# An antibody at the active-site tryptophan of thioredoxin

A tryptophan sits in a loop just ahead of the two active-site cysteines of bacterial thioredoxin, flanked by prolines and a few charged side chains. This patch was the target for a series of antibody Fv variants. Every structure and ranking here came from computation, and none was measured at the bench.

Target sequence: MAENVLEFTDANFQSEVLEASEPVLVDFWAPWCGPCKMMMPTIEEIASDYSGRVRVGKLNTDENPGIASASSISAIPTVKLYKGGQVVETFVGVTPKERFAASLDSQL

Starting design: VH: QVQLVQSGAEVKKPGASVKVSCKASGYSIDLDAIHWVRQAPGQGLEWMGYISPDYDYTKYNEKFKGKATMTSDTSASTAYMELSSLRSDDTAVYYCARQLTSSPALAYWGQGTTVTVSS VL: DIVMTQSPSTLSASVGDRVTITCKASQSINTHLAWYQQKPGKAPKLLISDASTLQSGVPSRFSGSGSGTEFTLTISSLQPDDFATYFCQQAQGPPLTFGQGTKLEIK

Predicted structure:
Amino acid sequence: MAENVLEFTDANFQSEVLEASEPVLVDFWAPWCGPCKMMMPTIEEIASDYSGRVRVGKLNTDENPGIASASSISAIPTVKLYKGGQVVETFVGVTPKERFAASLDSQL
Amino acid sequence: QVQLVQSGAEVKKPGASVKVSCKASGYSIDLDAIHWVRQAPGQGLEWMGYISPDYDYTKYNEKFKGKATMTSDTSASTAYMELSSLRSDDTAVYYCARQLTSSPALAYWGQGTTVTVSS
Amino acid sequence: DIVMTQSPSTLSASVGDRVTITCKASQSINTHLAWYQQKPGKAPKLLISDASTLQSGVPSRFSGSGSGTEFTLTISSLQPDDFATYFCQQAQGPPLTFGQGTKLEIK
């Protein structure tokens, strides 16, 4: 649900993602991106299923070019899983829920 | 087939405002990002911004913030762009355009609306 | 803002010629580059997306190539219908920006 999906920005990425104690799943998207919109329900389900164990949020690349560039985002949607301030997995393109779940379970 | 039909030409005096409409019709229901592009007489193309009604989101070219206001009425399948405080250098053809599903390359264009600002 | 620079600004050519128009971006845009054709009094028409993907209904004599900062549009055998102005556009992200245009004229 939208309440469990955080908004990450150039301003809060350091504290909310890189310095987080729990794993963080970041959905890199833009409002114009049809495939990104198709994947939103999956991101919301993951956020709900892993509430309290994984931090899940999205970053609008149209509004946050700094982090998008620093993260080497060359296509969207792209989802990155962070743990201990490092990327431990990258998912490019529309990705099914079970791929996210398997990766998250391996990190918990 | 997607078609974008814009409102007719407008002649305005400096200081007035104008609201251009862009009505979408066709067979695709997933076309929701509408861009606005202007072209002054004899000039190139200049992107003004886009609206994504599903996310209630607009992104403006900074040059047009305060000049342009983009809105939509999804029940009417219509996007709008209002230009305020018109000046003679706002004289241009204004296009609406719909992008490709996965890229902001502009695949479907309205016929254009000529706005002429003269005293 | 990503500045898009086209060359040449004007190109004179004859029917049957092979023509090439170039577009340079001020920073890398990967393959996020579109090409448009515009005839006087008409809206632009999308020819090519993603640097090289030909749009439906566009003749196969049109092709695009390039990545990063340098891109080309090629018309392999110029036809009378091809005399128009051509624009490139970066589709990497806002603000979307266009090249200044290349006017292709009959020689």
């Amino acid at each position: 649900m939208a309440e469990n999906v955080l908004e990450f920005t150039d301003a809060n990425f350091q504290s909310e993602v890189l310095e987080a104690s729990e794993p963080v799943l970041v959905d890199f998207w833009a409002p114009w991106c049809g495939p990104c919109k198709m994947m939103m329900p999956t991101i919301e389900e993951i956020a709900s299923d892993y509430s309290g164990r994984v931090r899940v949020g999205k970053l609008n690349t149209d509004e946050n070019p700094g982090i998008a560039s620093a993260s080497s985002i060359s296509a969207i949607p792209t989802v990155k899983l962070y743990k201990g301030g490092q990327v431990v997995e990258t998912f490019v393109g529309v990705t099914p829920k079970e791929r996210f779940a398997a990766s998250l379970d391996s990190q918990l | 087939q997607v078609q974008l039909v814009q409102s007719g030409a407008e002649v305005k005096k400096p200081g007035a405002s104008v609201k251009v409409s862009c009505k979408a019709s066709g067979y695709s229901i997933d076309l929701d990002a509408i861009h606005w592009v202007r072209q002054a007489p004899g000039q190139g193309l200049e992107w003004m911004g886009y609206i994504s009604p599903d996310y209630d989101y607009t992104k403006y070219n900074e040059k047009f913030k305060g000049k342009a206001t983009m809105t939509s009425d999804t029940s009417a399948s219509t996007a709008y762009m209002e230009l305020s405080s018109l000046r003679s250098d706002d004289t241009a053809v204004y296009y609406c355009a719909r992008q490709l599903t996965s890229s902001p390359a502009l695949a479907y264009w309205g016929q254009g609306t000529t706005v002429t600002v003269s005293s | 803002d990503i500045v898009m620079t086209q060359s040449p600004s004007t190109l004179s050519a004859s029917v049957g010629d092979r023509v090439t128009i170039t577009c340079k971006a001020s920073q890398s845009i990967n393959t996020h580059l579109a090409w448009y054709q515009q005839k006087p009094g008409k809206a632009p028409k999308l020819l090519i997306s993603d640097a090289s993907t030909l749009q439906s209904g566009v003749p196969s004599r049109f092709s695009g190539s390039g990545s990063g900062t340098e891109f080309t549009l090629t018309i392999s055998s110029l036809q009378p219908d091809d005399f128009a102005t051509y624009f490139c556009q970066q589709a990497q992200g806002p603000p979307l920006t266009f090249g200044q245009g290349t006017k292709l004229e009959i020689k």

Binder residues carry H: for the heavy chain or L: for the light chain, and unprefixed residues belong to thioredoxin. Numbering is sequential along each chain, not an antibody scheme. Each variant was compared with the working design, meaning the best one so far.

## The Pro31–Trp32 loop

H:Y50I, in CDR-H2, ranked worse than the starting design. H:Tyr50 had rested against Pro31 and Trp32 while hydrogen bonding to Asp62. Isoleucine offers neither a flat ring nor a hydroxyl, which may explain the decline, but the variant could not be placed reliably on the target.

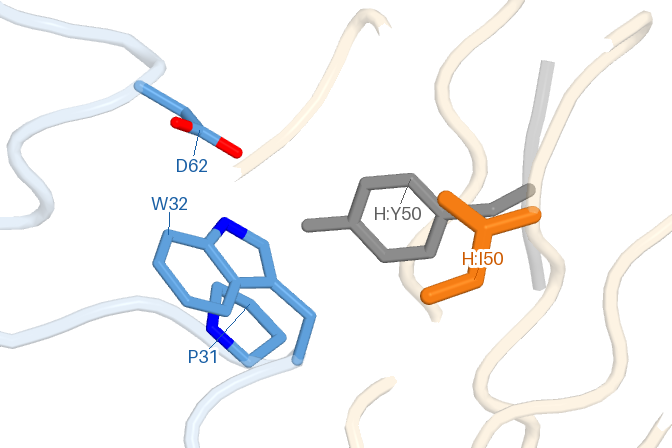
H:Y50I is shown with Pro31, Trp32 and Asp62, with the old side chain in gray, the new one in orange and target residues in blue. Throughout, dashed lines are the polar contacts of just the one model drawn; only those that persist from model to model count as bonds in the text.

H:P104L, in CDR-H3, ranked better and became the working design. Both the proline and the leucine lay against Trp32, and elsewhere H:Lys59 gained a hydrogen bond to the Asp62 backbone. The longer, more adaptable leucine may have fitted the indole ring more closely, or removing proline may have let the loop relax.

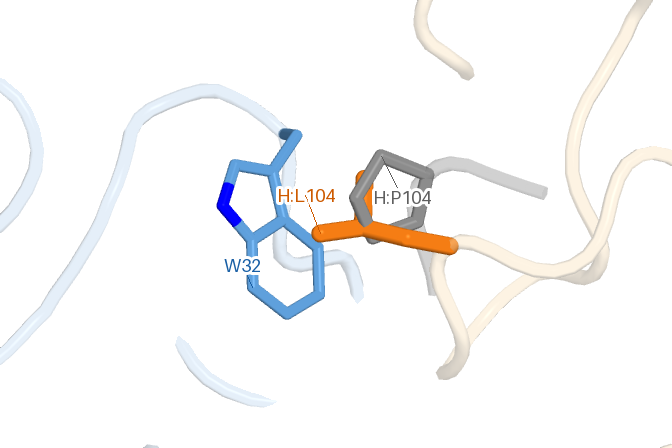
H:P104L is shown beside Trp32.

With H:S52M, in CDR-H2, the design ranked far worse. The serine had touched Pro31 and hydrogen bonded to its backbone. Methionine reached both Pro31 and Trp32 but gave up that bond, while H:Tyr50 lost contact with Pro31 and H:Asp54 with Lys37. The longer side chain probably crowded a close-fitting spot and unsettled its neighbours.

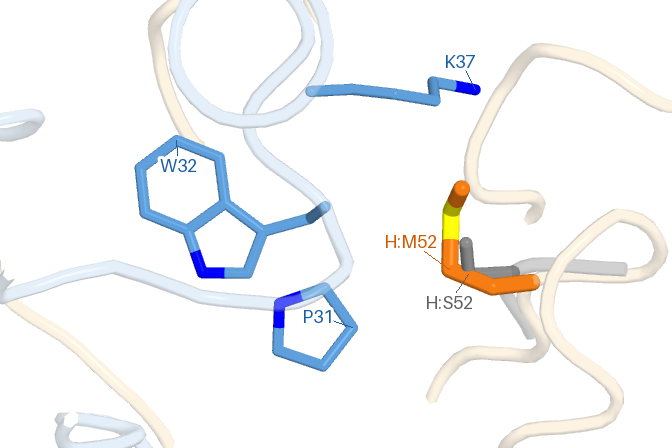
H:S52M is shown with Pro31, Trp32 and Lys37.

H:Y50W also ranked far worse, and no dependable arrangement of the complex emerged. Tryptophan is aromatic, but it is bulkier than tyrosine and lacks the hydroxyl suited to Asp62. An aromatic ring alone was apparently not enough beside Pro31 and Trp32.

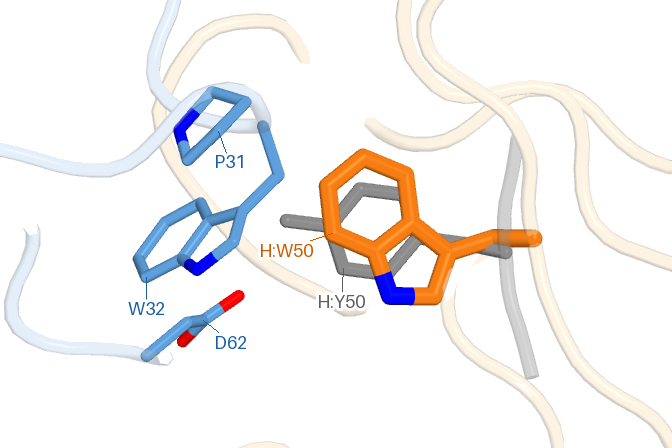
H:Y50W is shown with Pro31, Trp32 and Asp62.

The H:S52W variant ranked far worse as well. Its placement was too uncertain to show what replaced serine's contacts with Pro31. Taken with the methionine result, it suggested that there was little room where this position met the target's backbone.

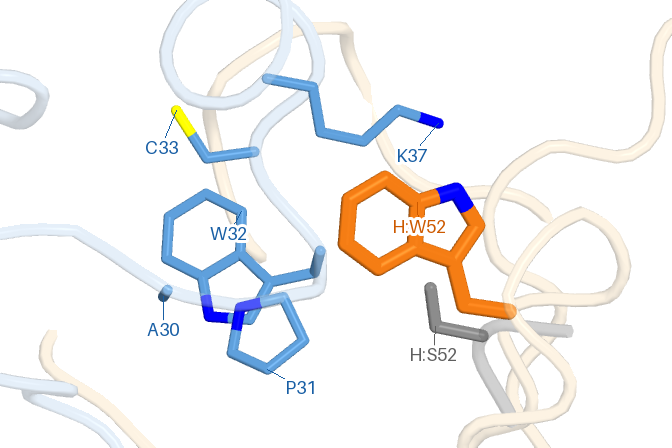
H:S52W is shown among Ala30, Pro31, Trp32, Cys33 and Lys37.

## Between Trp32 and Asp62

L:P94Y, in CDR-L3, ranked worse. Proline had leaned on Asp62, and tyrosine kept that contact while adding hydrogen bonds to Trp32 and Asp62. The contacts therefore did not explain the result. In general, a new hydrogen bond need not be a net gain, because both partners must first give up their bonds to water.

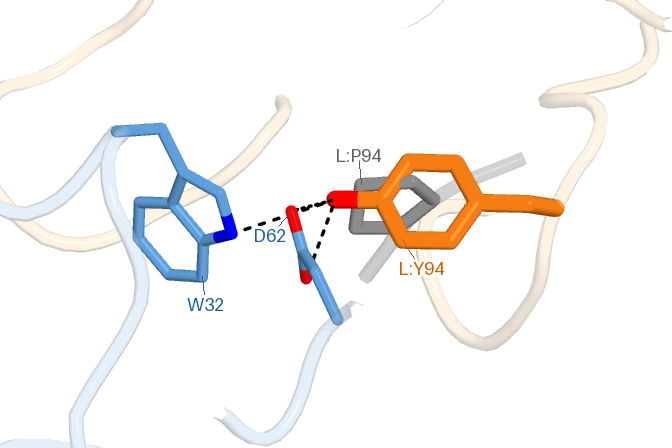
L:P94Y is shown with Trp32 and Asp62.

H:Y50I, tried again with H:Leu104 now present, ranked far worse. Of tyrosine's partners, Pro31, Trp32 and Asp62, isoleucine kept only Trp32, and the antibody shifted on the target. H:Tyr57 picked up contacts with Trp32 and Asp62, including a hydrogen bond to the latter. Meanwhile H:Ala33 left Trp32, and H:Ser52 lost both its packing and its hydrogen bond at Pro31. These changes suggested that H:Tyr50 helped to position the surrounding interface.

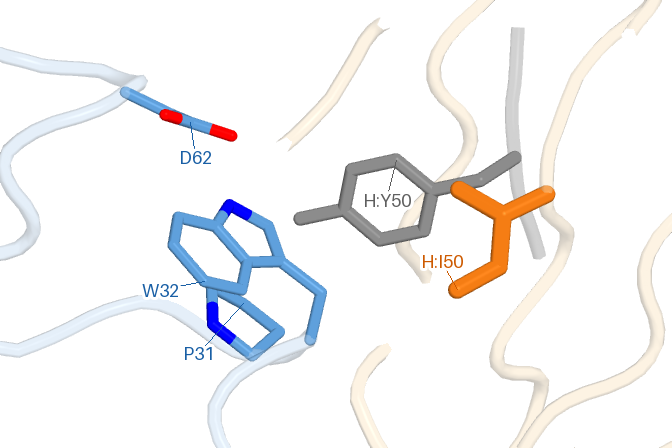
H:Y50I is shown near Pro31, Trp32 and Asp62.

Shortening a CDR-H3 side chain with H:Q99N gave a variant that ranked better, and it was carried forward. Glutamine had pressed against Trp32 and hydrogen bonded to its backbone, whereas asparagine kept only the bond. The shorter amide may have reached the backbone with less strain or crowding.

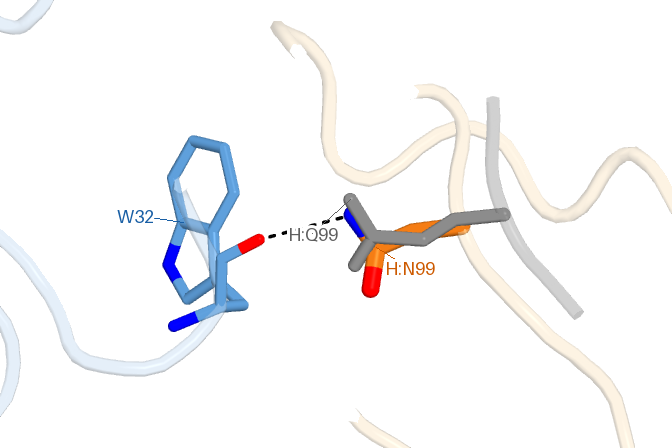
H:Q99N is shown beside Trp32.

## The Gly34–Met38 helix and its surroundings

H:I34V/H:S102D/L:H32K left the ranking about the same and was not kept. Neither isoleucine nor valine at H:34 made steady contact with the target. In CDR-H3, H:Ser102 had only grazed Trp32 and Pro35, and aspartate settled against Pro35. In CDR-L1, L:His32 had hydrogen bonded to the Ser74 backbone, while lysine merely brushed that residue. The mutations may each have been neutral, or their effects may have cancelled.

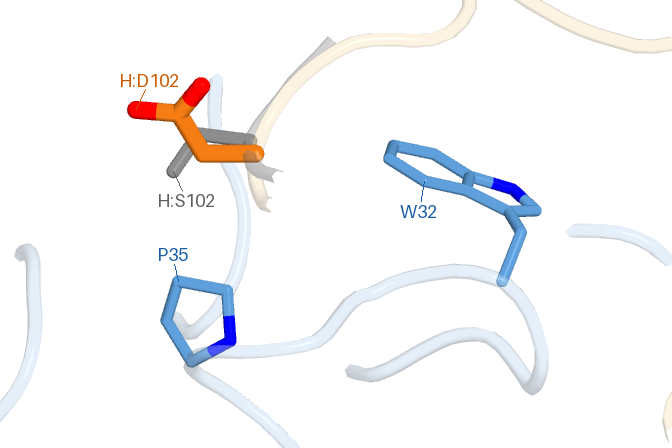
H:S102D is shown with Trp32 and Pro35.

The combination H:A33W/H:Y50E/H:Y55D ranked far worse and yielded no trustworthy placement. H:Ala33 had sat against Trp32, H:Tyr50 had spanned Pro31, Trp32 and Asp62, and H:Tyr55 had covered Trp29, Pro31 and Lys37. A large ring at H:33 could have caused crowding, while the acids removed aromatic surface and, at H:50, could have repelled Asp62. No single mutation could be assigned the blame, although other changes at H:50 had been harmful alone.

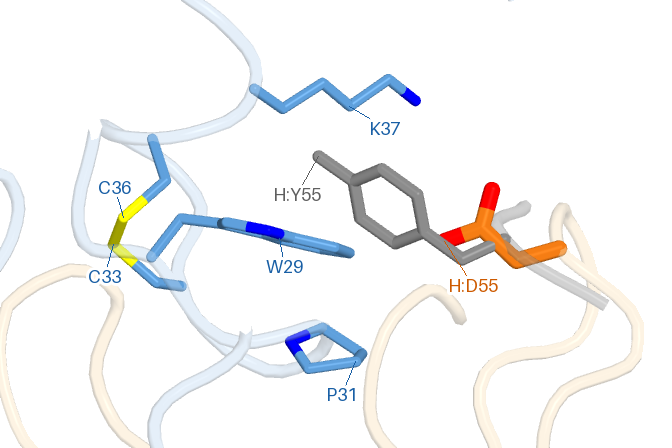
H:Y55D is shown with Trp29, Pro31, Cys33, Cys36 and Lys37, with the variant laid onto the earlier design's pose.

H:L31D, in CDR-H1, made no real difference to the ranking, so leucine stayed. Leucine had scarcely reached Lys37, and aspartate hydrogen bonded to it through its own backbone. An acid near a lysine might be expected to form a salt bridge, but none appeared.

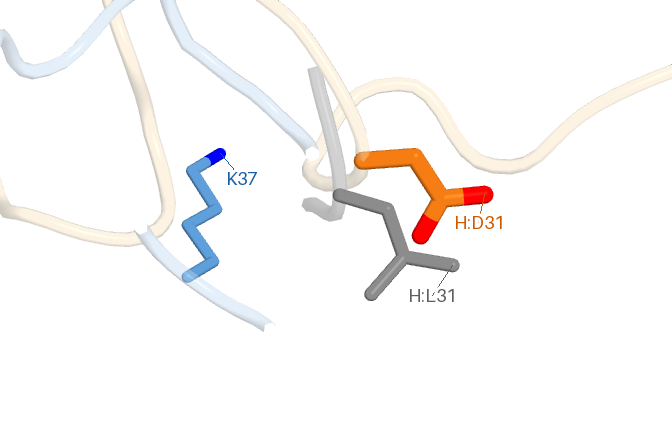
H:L31D is shown beside Lys37.

H:T101F, in CDR-H3, ranked better and joined the working design. Threonine had made a backbone-to-backbone hydrogen bond with Gly34. Phenylalanine preserved it and also lay across Gly34, Pro35 and Met38, although H:Tyr50 lost its contact with Pro31. Glycine leaves room for a ring to approach, and proline and methionine supply nonpolar surface, so covering the start of this helix probably accounted for the gain.

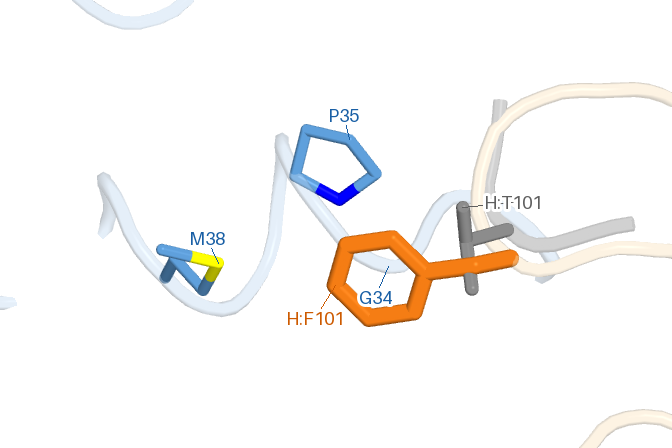
H:T101F is shown with Gly34, Pro35 and Met38.

After H:D32S, in CDR-H1, the ranking was essentially unchanged, and the mutation was set aside. Aspartate had made only glancing contact with Lys37, and serine did little more with Trp32 and Lys37. A hydrogen bond from the H:Leu31 backbone to Lys37, present in the working design by then, disappeared. This edge of the interface seemed to contribute little.

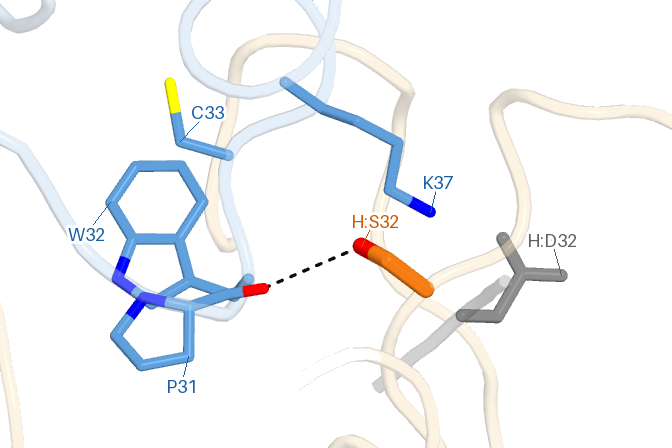
H:D32S is shown with Pro31, Trp32, Cys33 and Lys37.

## The acidic loop at Asp62 and Glu63

H:L31D/H:Y57F/L:P94V ranked better, and all three mutations were kept. H:Asp31 made no steady contact, losing the backbone bond that leucine had made to Lys37. In CDR-H2, H:Phe57 stayed against Pro31 and Glu63 without tyrosine's hydrogen bond to Glu63. L:Val94 touched Asp62 as proline had. These contacts offered no clear reason for the gain. H:L31D had been neutral in an earlier background, which hinted at the other two mutations, but neither was tested alone.

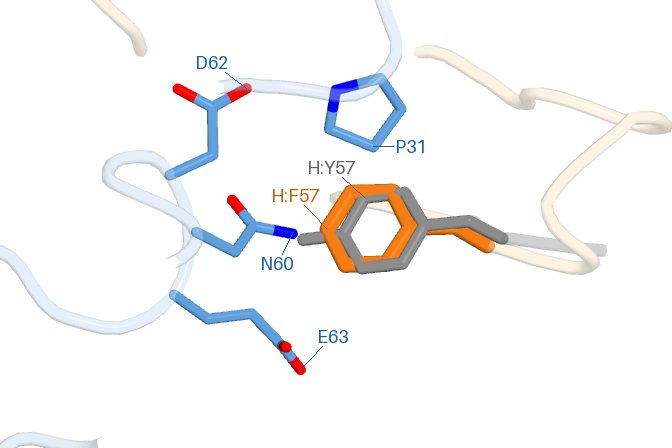
H:Y57F is shown with Pro31, Asn60, Asp62 and Glu63.

H:Y50D ranked far worse, leaving the antibody's position unresolved. In the working design, tyrosine had lain against Trp32 and Asp62 and hydrogen bonded to the latter. Aspartate removed the ring and introduced a negative charge near an acidic loop, and either change could have been costly.

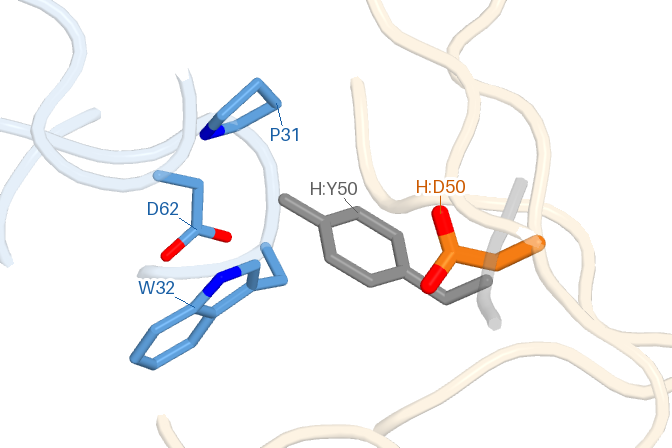
H:Y50D is shown with Pro31, Trp32 and Asp62.

## The interface as a whole

The best design carried H:L31D/H:Y57F/H:Q99N/H:T101F/H:P104L/L:P94V. It ranked far better than the start, and its interface was predicted with confidence.

Final design: VH: QVQLVQSGAEVKKPGASVKVSCKASGYSIDDDAIHWVRQAPGQGLEWMGYISPDYDFTKYNEKFKGKATMTSDTSASTAYMELSSLRSDDTAVYYCARNLFSSLALAYWGQGTTVTVSS VL: DIVMTQSPSTLSASVGDRVTITCKASQSINTHLAWYQQKPGKAPKLLISDASTLQSGVPSRFSGSGSGTEFTLTISSLQPDDFATYFCQQAQGVPLTFGQGTKLEIK

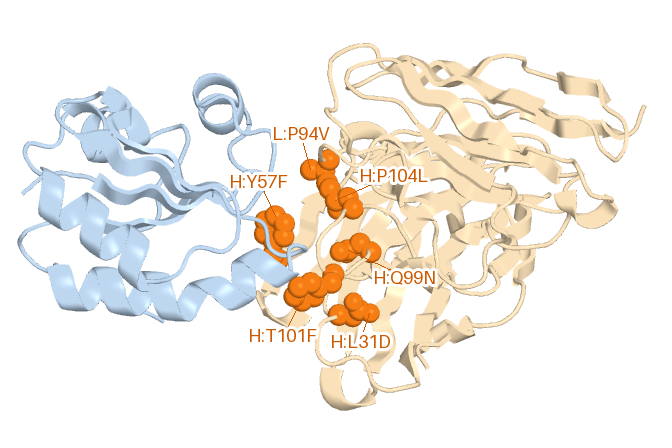
The final complex is shown with thioredoxin in pale blue, the antibody in pale orange and the side chains that differ from the start as orange spheres.

The predictions favored a binder that surrounded Trp32 with closely fitting side chains. Tyrosine at H:50 linked that ring to Asp62 and outranked isoleucine, tryptophan and aspartate. In CDR-H3, the preferred residues were leucine at H:104 against Trp32, a short amide at H:99 bonding to its backbone, and phenylalanine at H:101 over Gly34, Pro35 and Met38. At H:52, the small serine was preferred to either larger replacement.

The best design also had alanine at H:33 against Trp32, aromatic rings at H:55 and H:57 around Pro31, and a compact valine at L:94 beside Asp62, though their individual contributions were not isolated. Positions H:31 and H:32 tolerated the changes tried, even though H:Asp32 formed a salt bridge with Lys37 in the final model.

The predictions argued against replacing H:Tyr50, adding bulk at H:52 or putting tyrosine at L:94. Overall, they favored nonpolar cover for Trp32 and the neighbouring helix, with the hydrogen bonds to the Trp32 and Gly34 backbone preserved.